The patch this binder covers on UPF0102 protein KDK51_09080, a bacterial protein, runs across several β-strands and onto the neighbouring loops and a helix. It mixes hydrophobic side chains with charged ones.

The target sequence: MNALGKQAEQEACRYLKKQGYQILAQNWRHHFGEIDIIAQDAQELVFVEVKSLTNSQTFDPMDHITHKKINTLRKLAQSYTSNLVKDIDQRIDIILVYCDTLPWRIDHFKDAIE

The starting design, a 68-residue minibinder with three helices: DEERERLKREYADLFRSLRRQYDAAYDAVPADERRRRELRKEIAAAFREALRLFGDDSDEVIYHFLPR

Modelled complex:
């Protein structure tokens, strides 16, 4: 993950805190992958994928939202939840961070991944 | 097979249209926040549907939402 991607994740966290979310983890790693942000929105556990965008360029091919990436996110979310008291609602969100403007713009797409 | 490709073209058009509408709502003076919220819900639903319909091919379609 490059420096811009790390900054975009920090901006996403700042946005989520401002919206009233509690940040539970950043870059939560398991041996088969990583979740960018784990947060709680009231009674719902939220797993967030952050995508940074620069100067209207397309996605980096390495950062594409693929079926494989989605399945990995689902497995990681399950792994995280298995360590908690069960029966918490959960969802997966996408946040786009537009790094070509000041201040950086955030678009939050709630429940964009099943 | 022909149906799948037709659906991909339809969703590509949908994502291009959603991008145009979303940018227009953002660029409005004053910014049209109610419209942006409604569009974000539509965009999220479109993401979910594209992922469901196209699986590993979803990026072919979803990338049309990305800014140029």
């Amino acid at each position: 993950m490059n420096a811009l991607g790390k900054q975009a994740e920090q901006e996403a966290c700042r946005y989520l805190k401002k919206q009233g979310y509690q940040i539970l983890a950043q870059n939560w790693r398991h041996h088969f992958g990583e979740i960018d942000i784990i947060a709680q929105d009231a009674q719902e556990l939220v797993f967030v994928e952050v995508k940074s965008l620069t100067n209207s360029q397309t996605f980096d091919p390495m950062d594409h939202i693929t079926h494989k990436k989605i399945n990995t996110l689902r497995k990681l979310a399950q792994s995280y939840t298995s360590n908690l008291v069960k029966d918490i609602d959960q969802r997966i969100d996408i946040i786009l961070v537009y790094c070509d403007t000041l201040p950086w713009r955030i678009d939050h797409f709630k429940d964009a991944i099943e | 097979d022909e149906e799948r490709e037709r659906l991909k073209r339809e969703y590509a058009d949908l994502f291009r249209s959603l991008r145009r509408q979303y940018d227009a709502a953002y660029d409005a003076v004053p910014a049209d926040e109610r419209r942006r919220r409604e569009l974000r819900k539509e965009i999220a639903a479109a993401f979910r549907e594209a992922l469901r319909l196209f699986g590993d091919d979803s990026d072919e379609v979803i990338y049309h939402f990305l800014p140029r």

All structures and binding effects here are model predictions, and experiments might show otherwise. Each mutant is made from the best binder so far, called the working design.

The first mutant combines Arg19→Ile, Ala44→Glu and Asp59→Asn, and predicted binding goes down. In the starting design, Arg19 hydrogen-bonds to target Tyr98, Ala44 rests against target Ala112, and Asp59 hydrogen-bonds to target His64 and the Ile65 backbone. The mutant cannot be placed reliably, and no single substitution can be blamed.

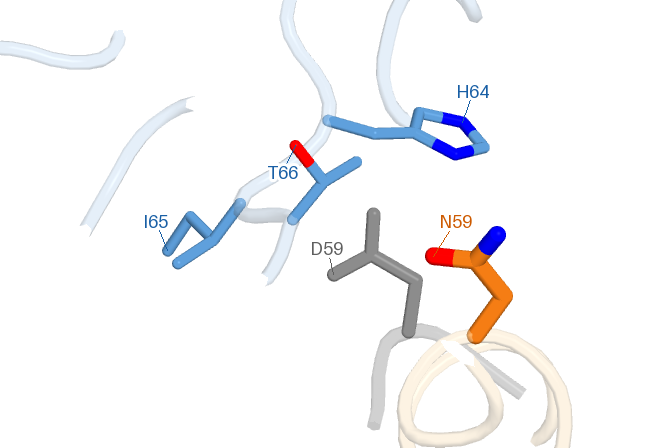
Asp59→Asn overlaid on the earlier pose near target His64, Ile65 and Thr66, with the old side chain gray, the new one orange and target residues blue. Here and below, any dashes link polar atoms that lie close in one sampled model; the description keeps to bonds found in a majority of the models.

Next come Arg19→Val, Arg40→Tyr and Pro67→His, which together give a looser predicted binder. Valine cannot make Arg19's side-chain hydrogen bond. Arg40, in the second helix, had lain against target Phe109, and Pro67, in the tail, against target Leu53, Ser56 and Tyr98. The new pose is too uncertain to show what replaces these contacts.

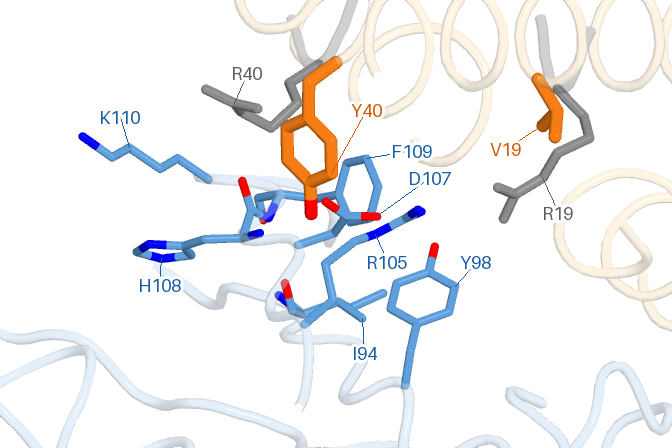
Arg40→Tyr and Arg19→Val overlaid on the earlier pose, with target Tyr98, Arg105, Asp107 and Phe109.

Ala44→Tyr on its own is predicted to harm binding, and leaves no dependable pose. The alanine sits against target Ala112, so there may be little room for a ring. That would also fit the earlier mutant carrying glutamate here.

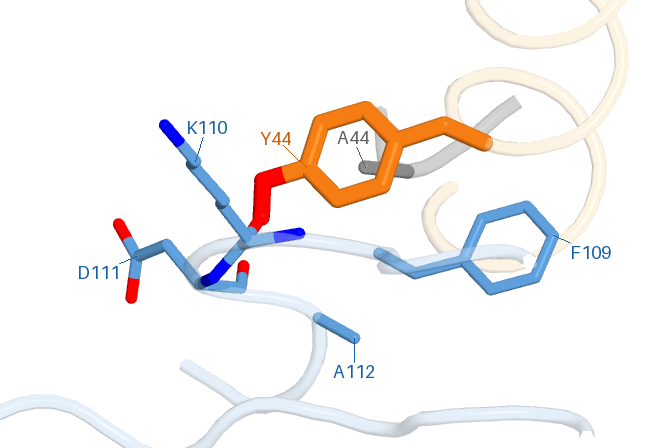
Ala44→Tyr beside target Phe109, Asp111 and Ala112.

With Arg68→Asn, modelled binding moves downward. This terminal arginine only grazes target Ser56 in the starting design, and the mutant's position is uncertain, so the contacts do not explain the loss.

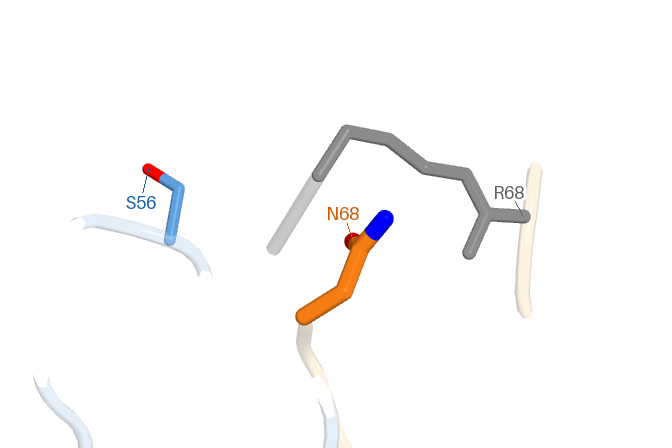
Arg68→Asn overlaid on the earlier pose near target Ser56.

Leu66→Met yields a binder expected to hold less tightly. Leu66, in the third helix, leans on target Phe59. Methionine is also hydrophobic but more flexible, and may fill the space less well, though no reliable pose confirms this.

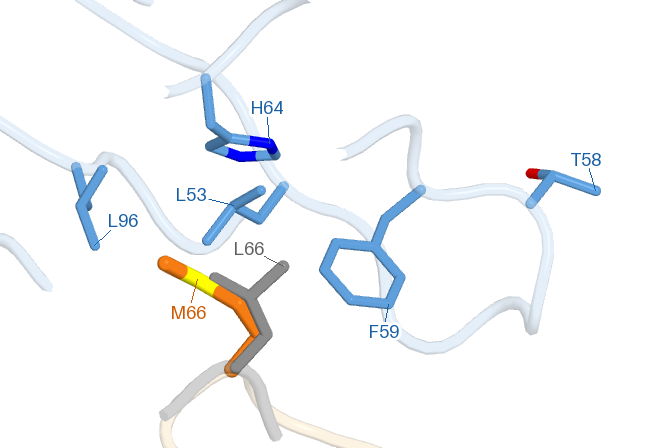
Leu66→Met among target Leu53, Phe59, His64 and Leu96.

For predicted binding, Pro67→Lys is highly beneficial, and it enters the working design. Oddly, the lysine makes no lasting contact where proline touched target Leu53, Ser56 and Tyr98. The gains lie elsewhere: binder Arg19 settles against target Tyr98, binder Asp56 hydrogen-bonds to target His67, and binder Leu66 shifts from target Phe59 to Ile65. Removing proline's backbone constraint may let the binder seat itself better.

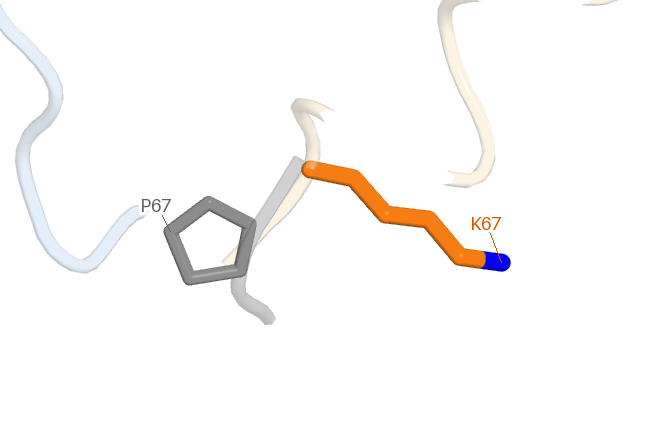
Pro67→Lys, with the old binder overlaid on the new pose and no target residue close enough to draw.

Arg19→Asp, Ile43→Trp and Leu66→Phe together send predicted binding sharply down. The original residues touch target Tyr98, Phe109, and the Ile65 and Leu96 pair, respectively. A shortened side chain and two bulkier ones could each disturb the fit, but the mutant has no trustworthy pose to tell us.

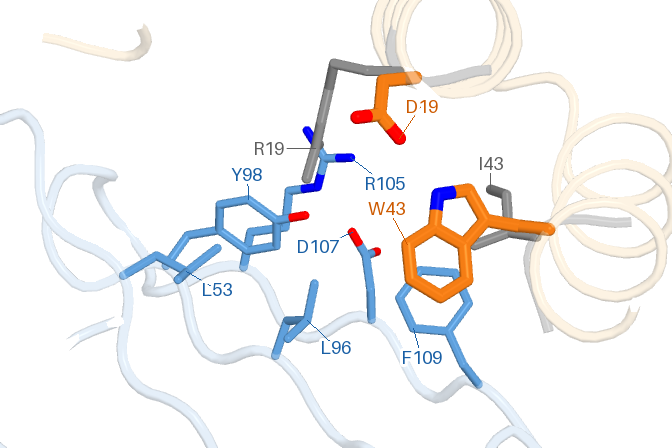
Arg19→Asp and Ile43→Trp overlaid on the earlier pose, with target Tyr98, Arg105 and Phe109.

The Tyr63→Gln mutant is predicted to bind about as tightly as the working design, which stays unchanged. Glutamine lies against target Phe59 as tyrosine did, so this third-helix position seems not to need a ring.

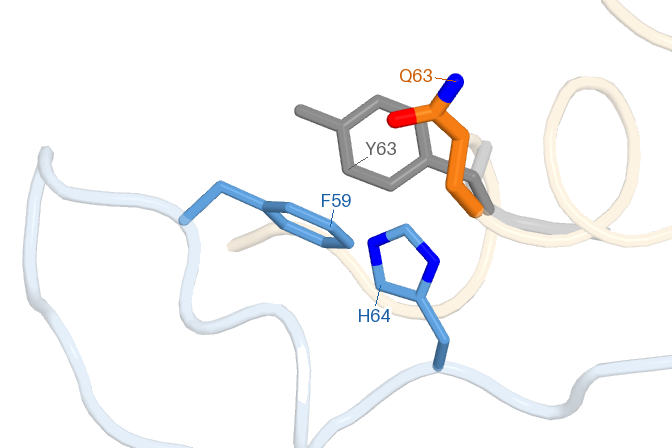
Tyr63→Gln near target Phe59 and His64.

Taken alone, Leu66→Phe is harmful to modelled binding. The ring keeps leucine's contacts with target Ile65 and Leu96 and also reaches His64, so extra contact is no guarantee of improvement. With methionine also faring worse, leucine's shape probably suits this spot.

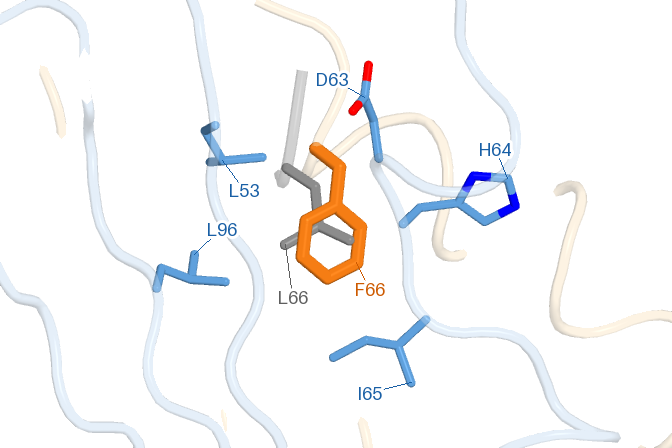
Leu66→Phe among target His64, Ile65 and Leu96.

Leu51→Phe moves predicted binding upward and is carried forward. From the second helix, leucine touched target Ile113, while phenylalanine also reaches Ile65, Ile70 and Ile94. Binder Phe47 loses its own contact with Ile94, but this cluster of isoleucines appears to have room for a larger hydrophobic side chain.

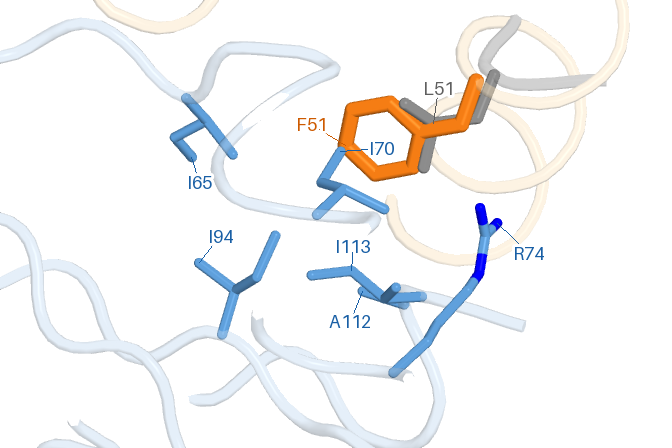
Leu51→Phe among target Ile65, Ile70, Ile94 and Ile113.

Arg40→Glu, Phe54→Leu and Asp56→Pro make a tighter predicted binder, and all three join the working design. Glu40 still lies on target Phe109 despite the reversed charge, and binder position 54 has no steady contact before or after. Pro56, at the start of the third helix, rests against target His67, which Asp56 by now only brushed. Binder Asp59 gains a hydrogen bond to that histidine's backbone. The credit cannot be divided among the three.

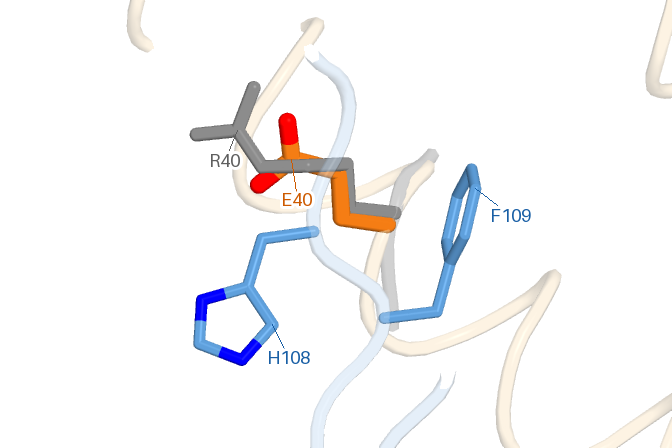
Arg40→Glu beside target His108 and Phe109.

Pro56→Asn proves very harmful to predicted binding. Asparagine hydrogen-bonds to target His67, but binder Asp59 loses its bond to that residue's backbone. Proline often suits the first turn of a helix, and here it may hold Asp59 in place while giving the histidine a nonpolar surface.

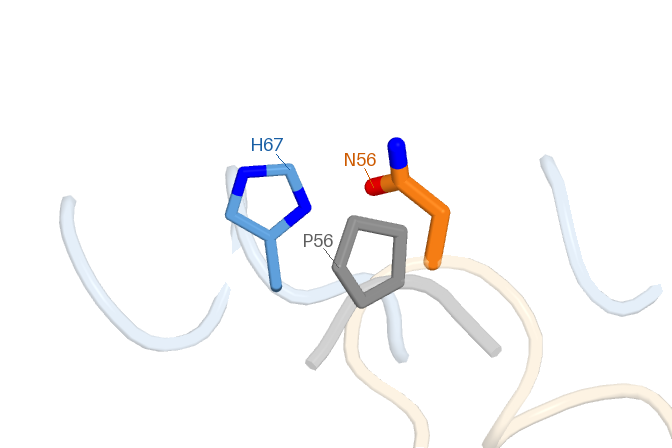
Pro56→Asn beside target His67.

With Tyr26→Arg, Glu40→Ala and Arg68→Lys, the predicted direction is downward. Tyr26, in the first helix, lay against target Arg105. Its replacement forms a salt bridge with target Asp107 but puts positive charge beside Arg105, and binder Asp23 loses its salt bridge to Arg105 as Asp27 gains one. Ala40 still touches target Phe109. Lys68 keeps the contact with target Tyr98 and the salt bridge to Asp100 that Arg68 now makes, but lets go of Thr54 and Asn55 and also sits near Arg105. Charge repulsion is plausible, though no substitution is isolated.

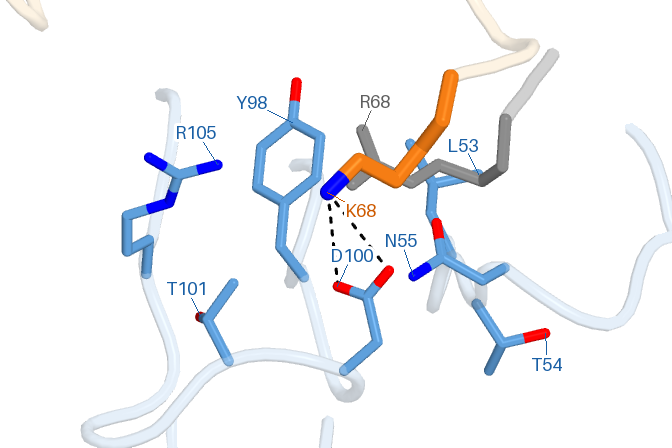
Arg68→Lys with target Thr54, Asn55, Tyr98, Asp100 and Arg105.

Asp23→Gln gives a binder expected to be looser than the working design. A salt bridge from the first helix to target Arg105 becomes a neutral hydrogen bond, suggesting that the negative charge itself matters.

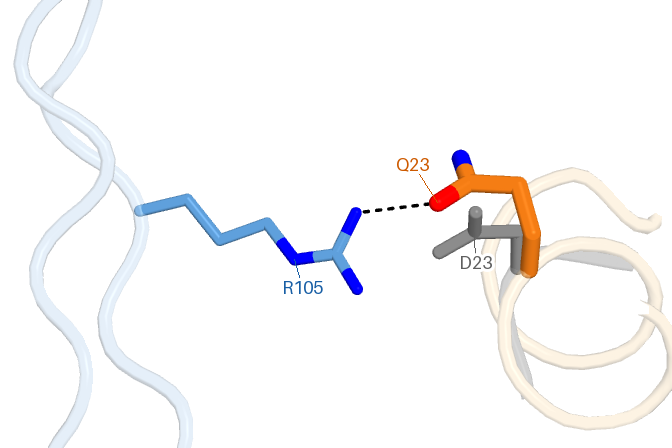
Asp23→Gln beside target Arg105.

Arg68→Asp does great harm to modelled binding. Arginine stretched along target Thr54, Asn55 and Tyr98 and paired with Asp100, whereas aspartate holds on to none of them. It is probably both too short and unsuitably charged, and the earlier loss with asparagine also fits a need for reach and positive charge.

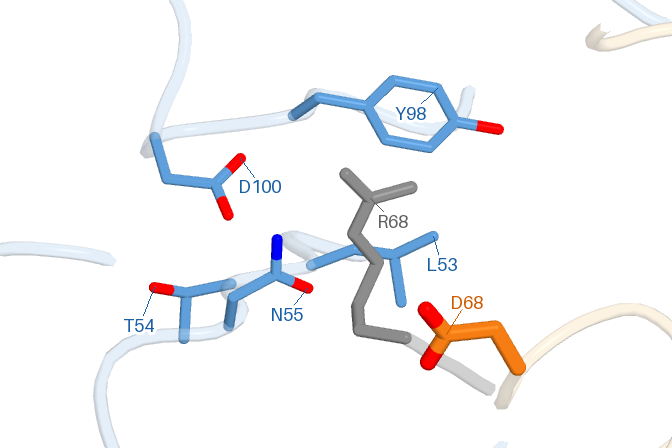
Arg68→Asp with target Thr54, Asn55, Tyr98 and Asp100.

Arg19→Ile by itself takes predicted binding steeply downward. The hydrogen bond and close contact with target Tyr98 disappear, and the binder adopts a different pose, with Ile19 against target Ile70 and Ile113. Arg19 seems to help fix the binder's orientation, despite sitting near the like-charged target Arg105.

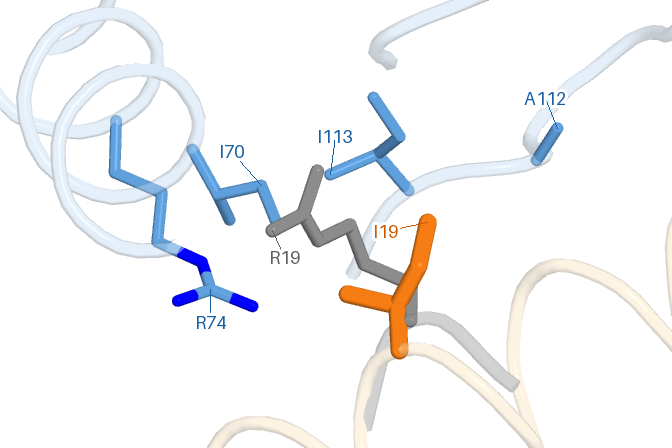
Arg19→Ile with target Ile70, Arg74 and Ile113, the old binder overlaid on the new pose.

The Tyr63→Met mutant is computed to bind about as well as the working design and is not kept. Methionine touches target His64 instead of Phe59, another sign that this position is tolerant.

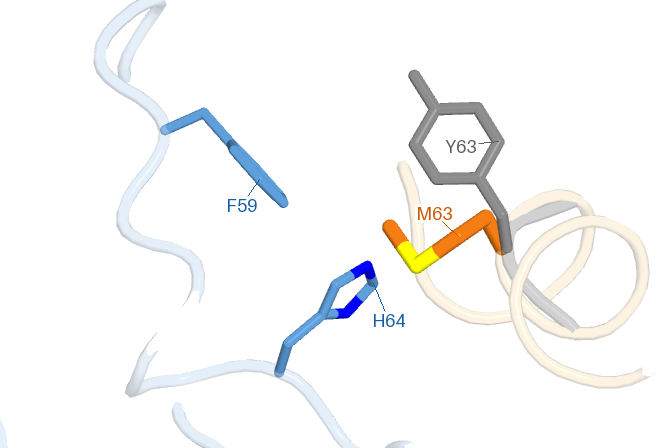
Tyr63→Met near target Phe59 and His64.

The best design overall carries Arg40→Glu, Leu51→Phe, Phe54→Leu, Asp56→Pro and Pro67→Lys. It is predicted to bind far better than the starting design, with a confidently modelled interface.

Its sequence: DEERERLKREYADLFRSLRRQYDAAYDAVPADERRRRELEKEIAAAFREAFRLLGPDSDEVIYHFLKR

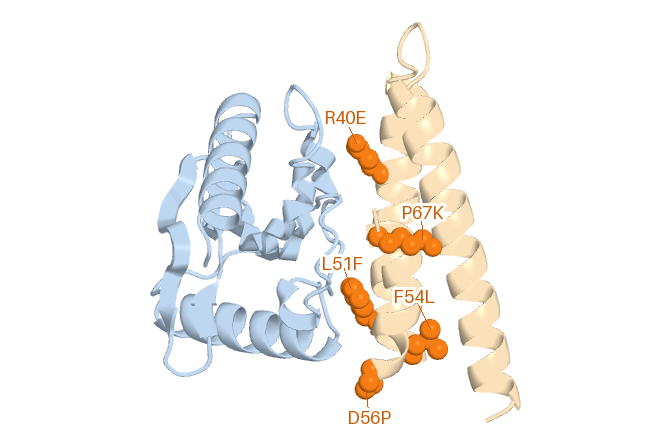
The final complex, with the target pale blue, the binder pale orange and side chains that differ from the start shown as orange spheres.

The predictions favor a hydrophobic centre fitted by shape: phenylalanine at binder position 51 for target Ile70 and Ile113, leucine at 66 for target Ile65 and Leu96, and a small residue at 44 against target Ala112. Binder Tyr22, Ile43 and Phe65 cover target Phe109, though none was tested alone. Around the centre, the models favor Arg19 on target Tyr98, an acidic residue at 23 for target Arg105, Arg68 for target Asp100, and Pro56 against target His67, with binder Asp59 bonding to its backbone. Binder position 67 does better with lysine than proline, and 63 accepts tyrosine, glutamine or methionine.

They argue against bulk at binder position 44, methionine or phenylalanine at 66, asparagine at 56, losing the charge at 23, and shortening the arginines at 19 and 68. More tentatively, they also discourage adding positive charge beside target Arg105.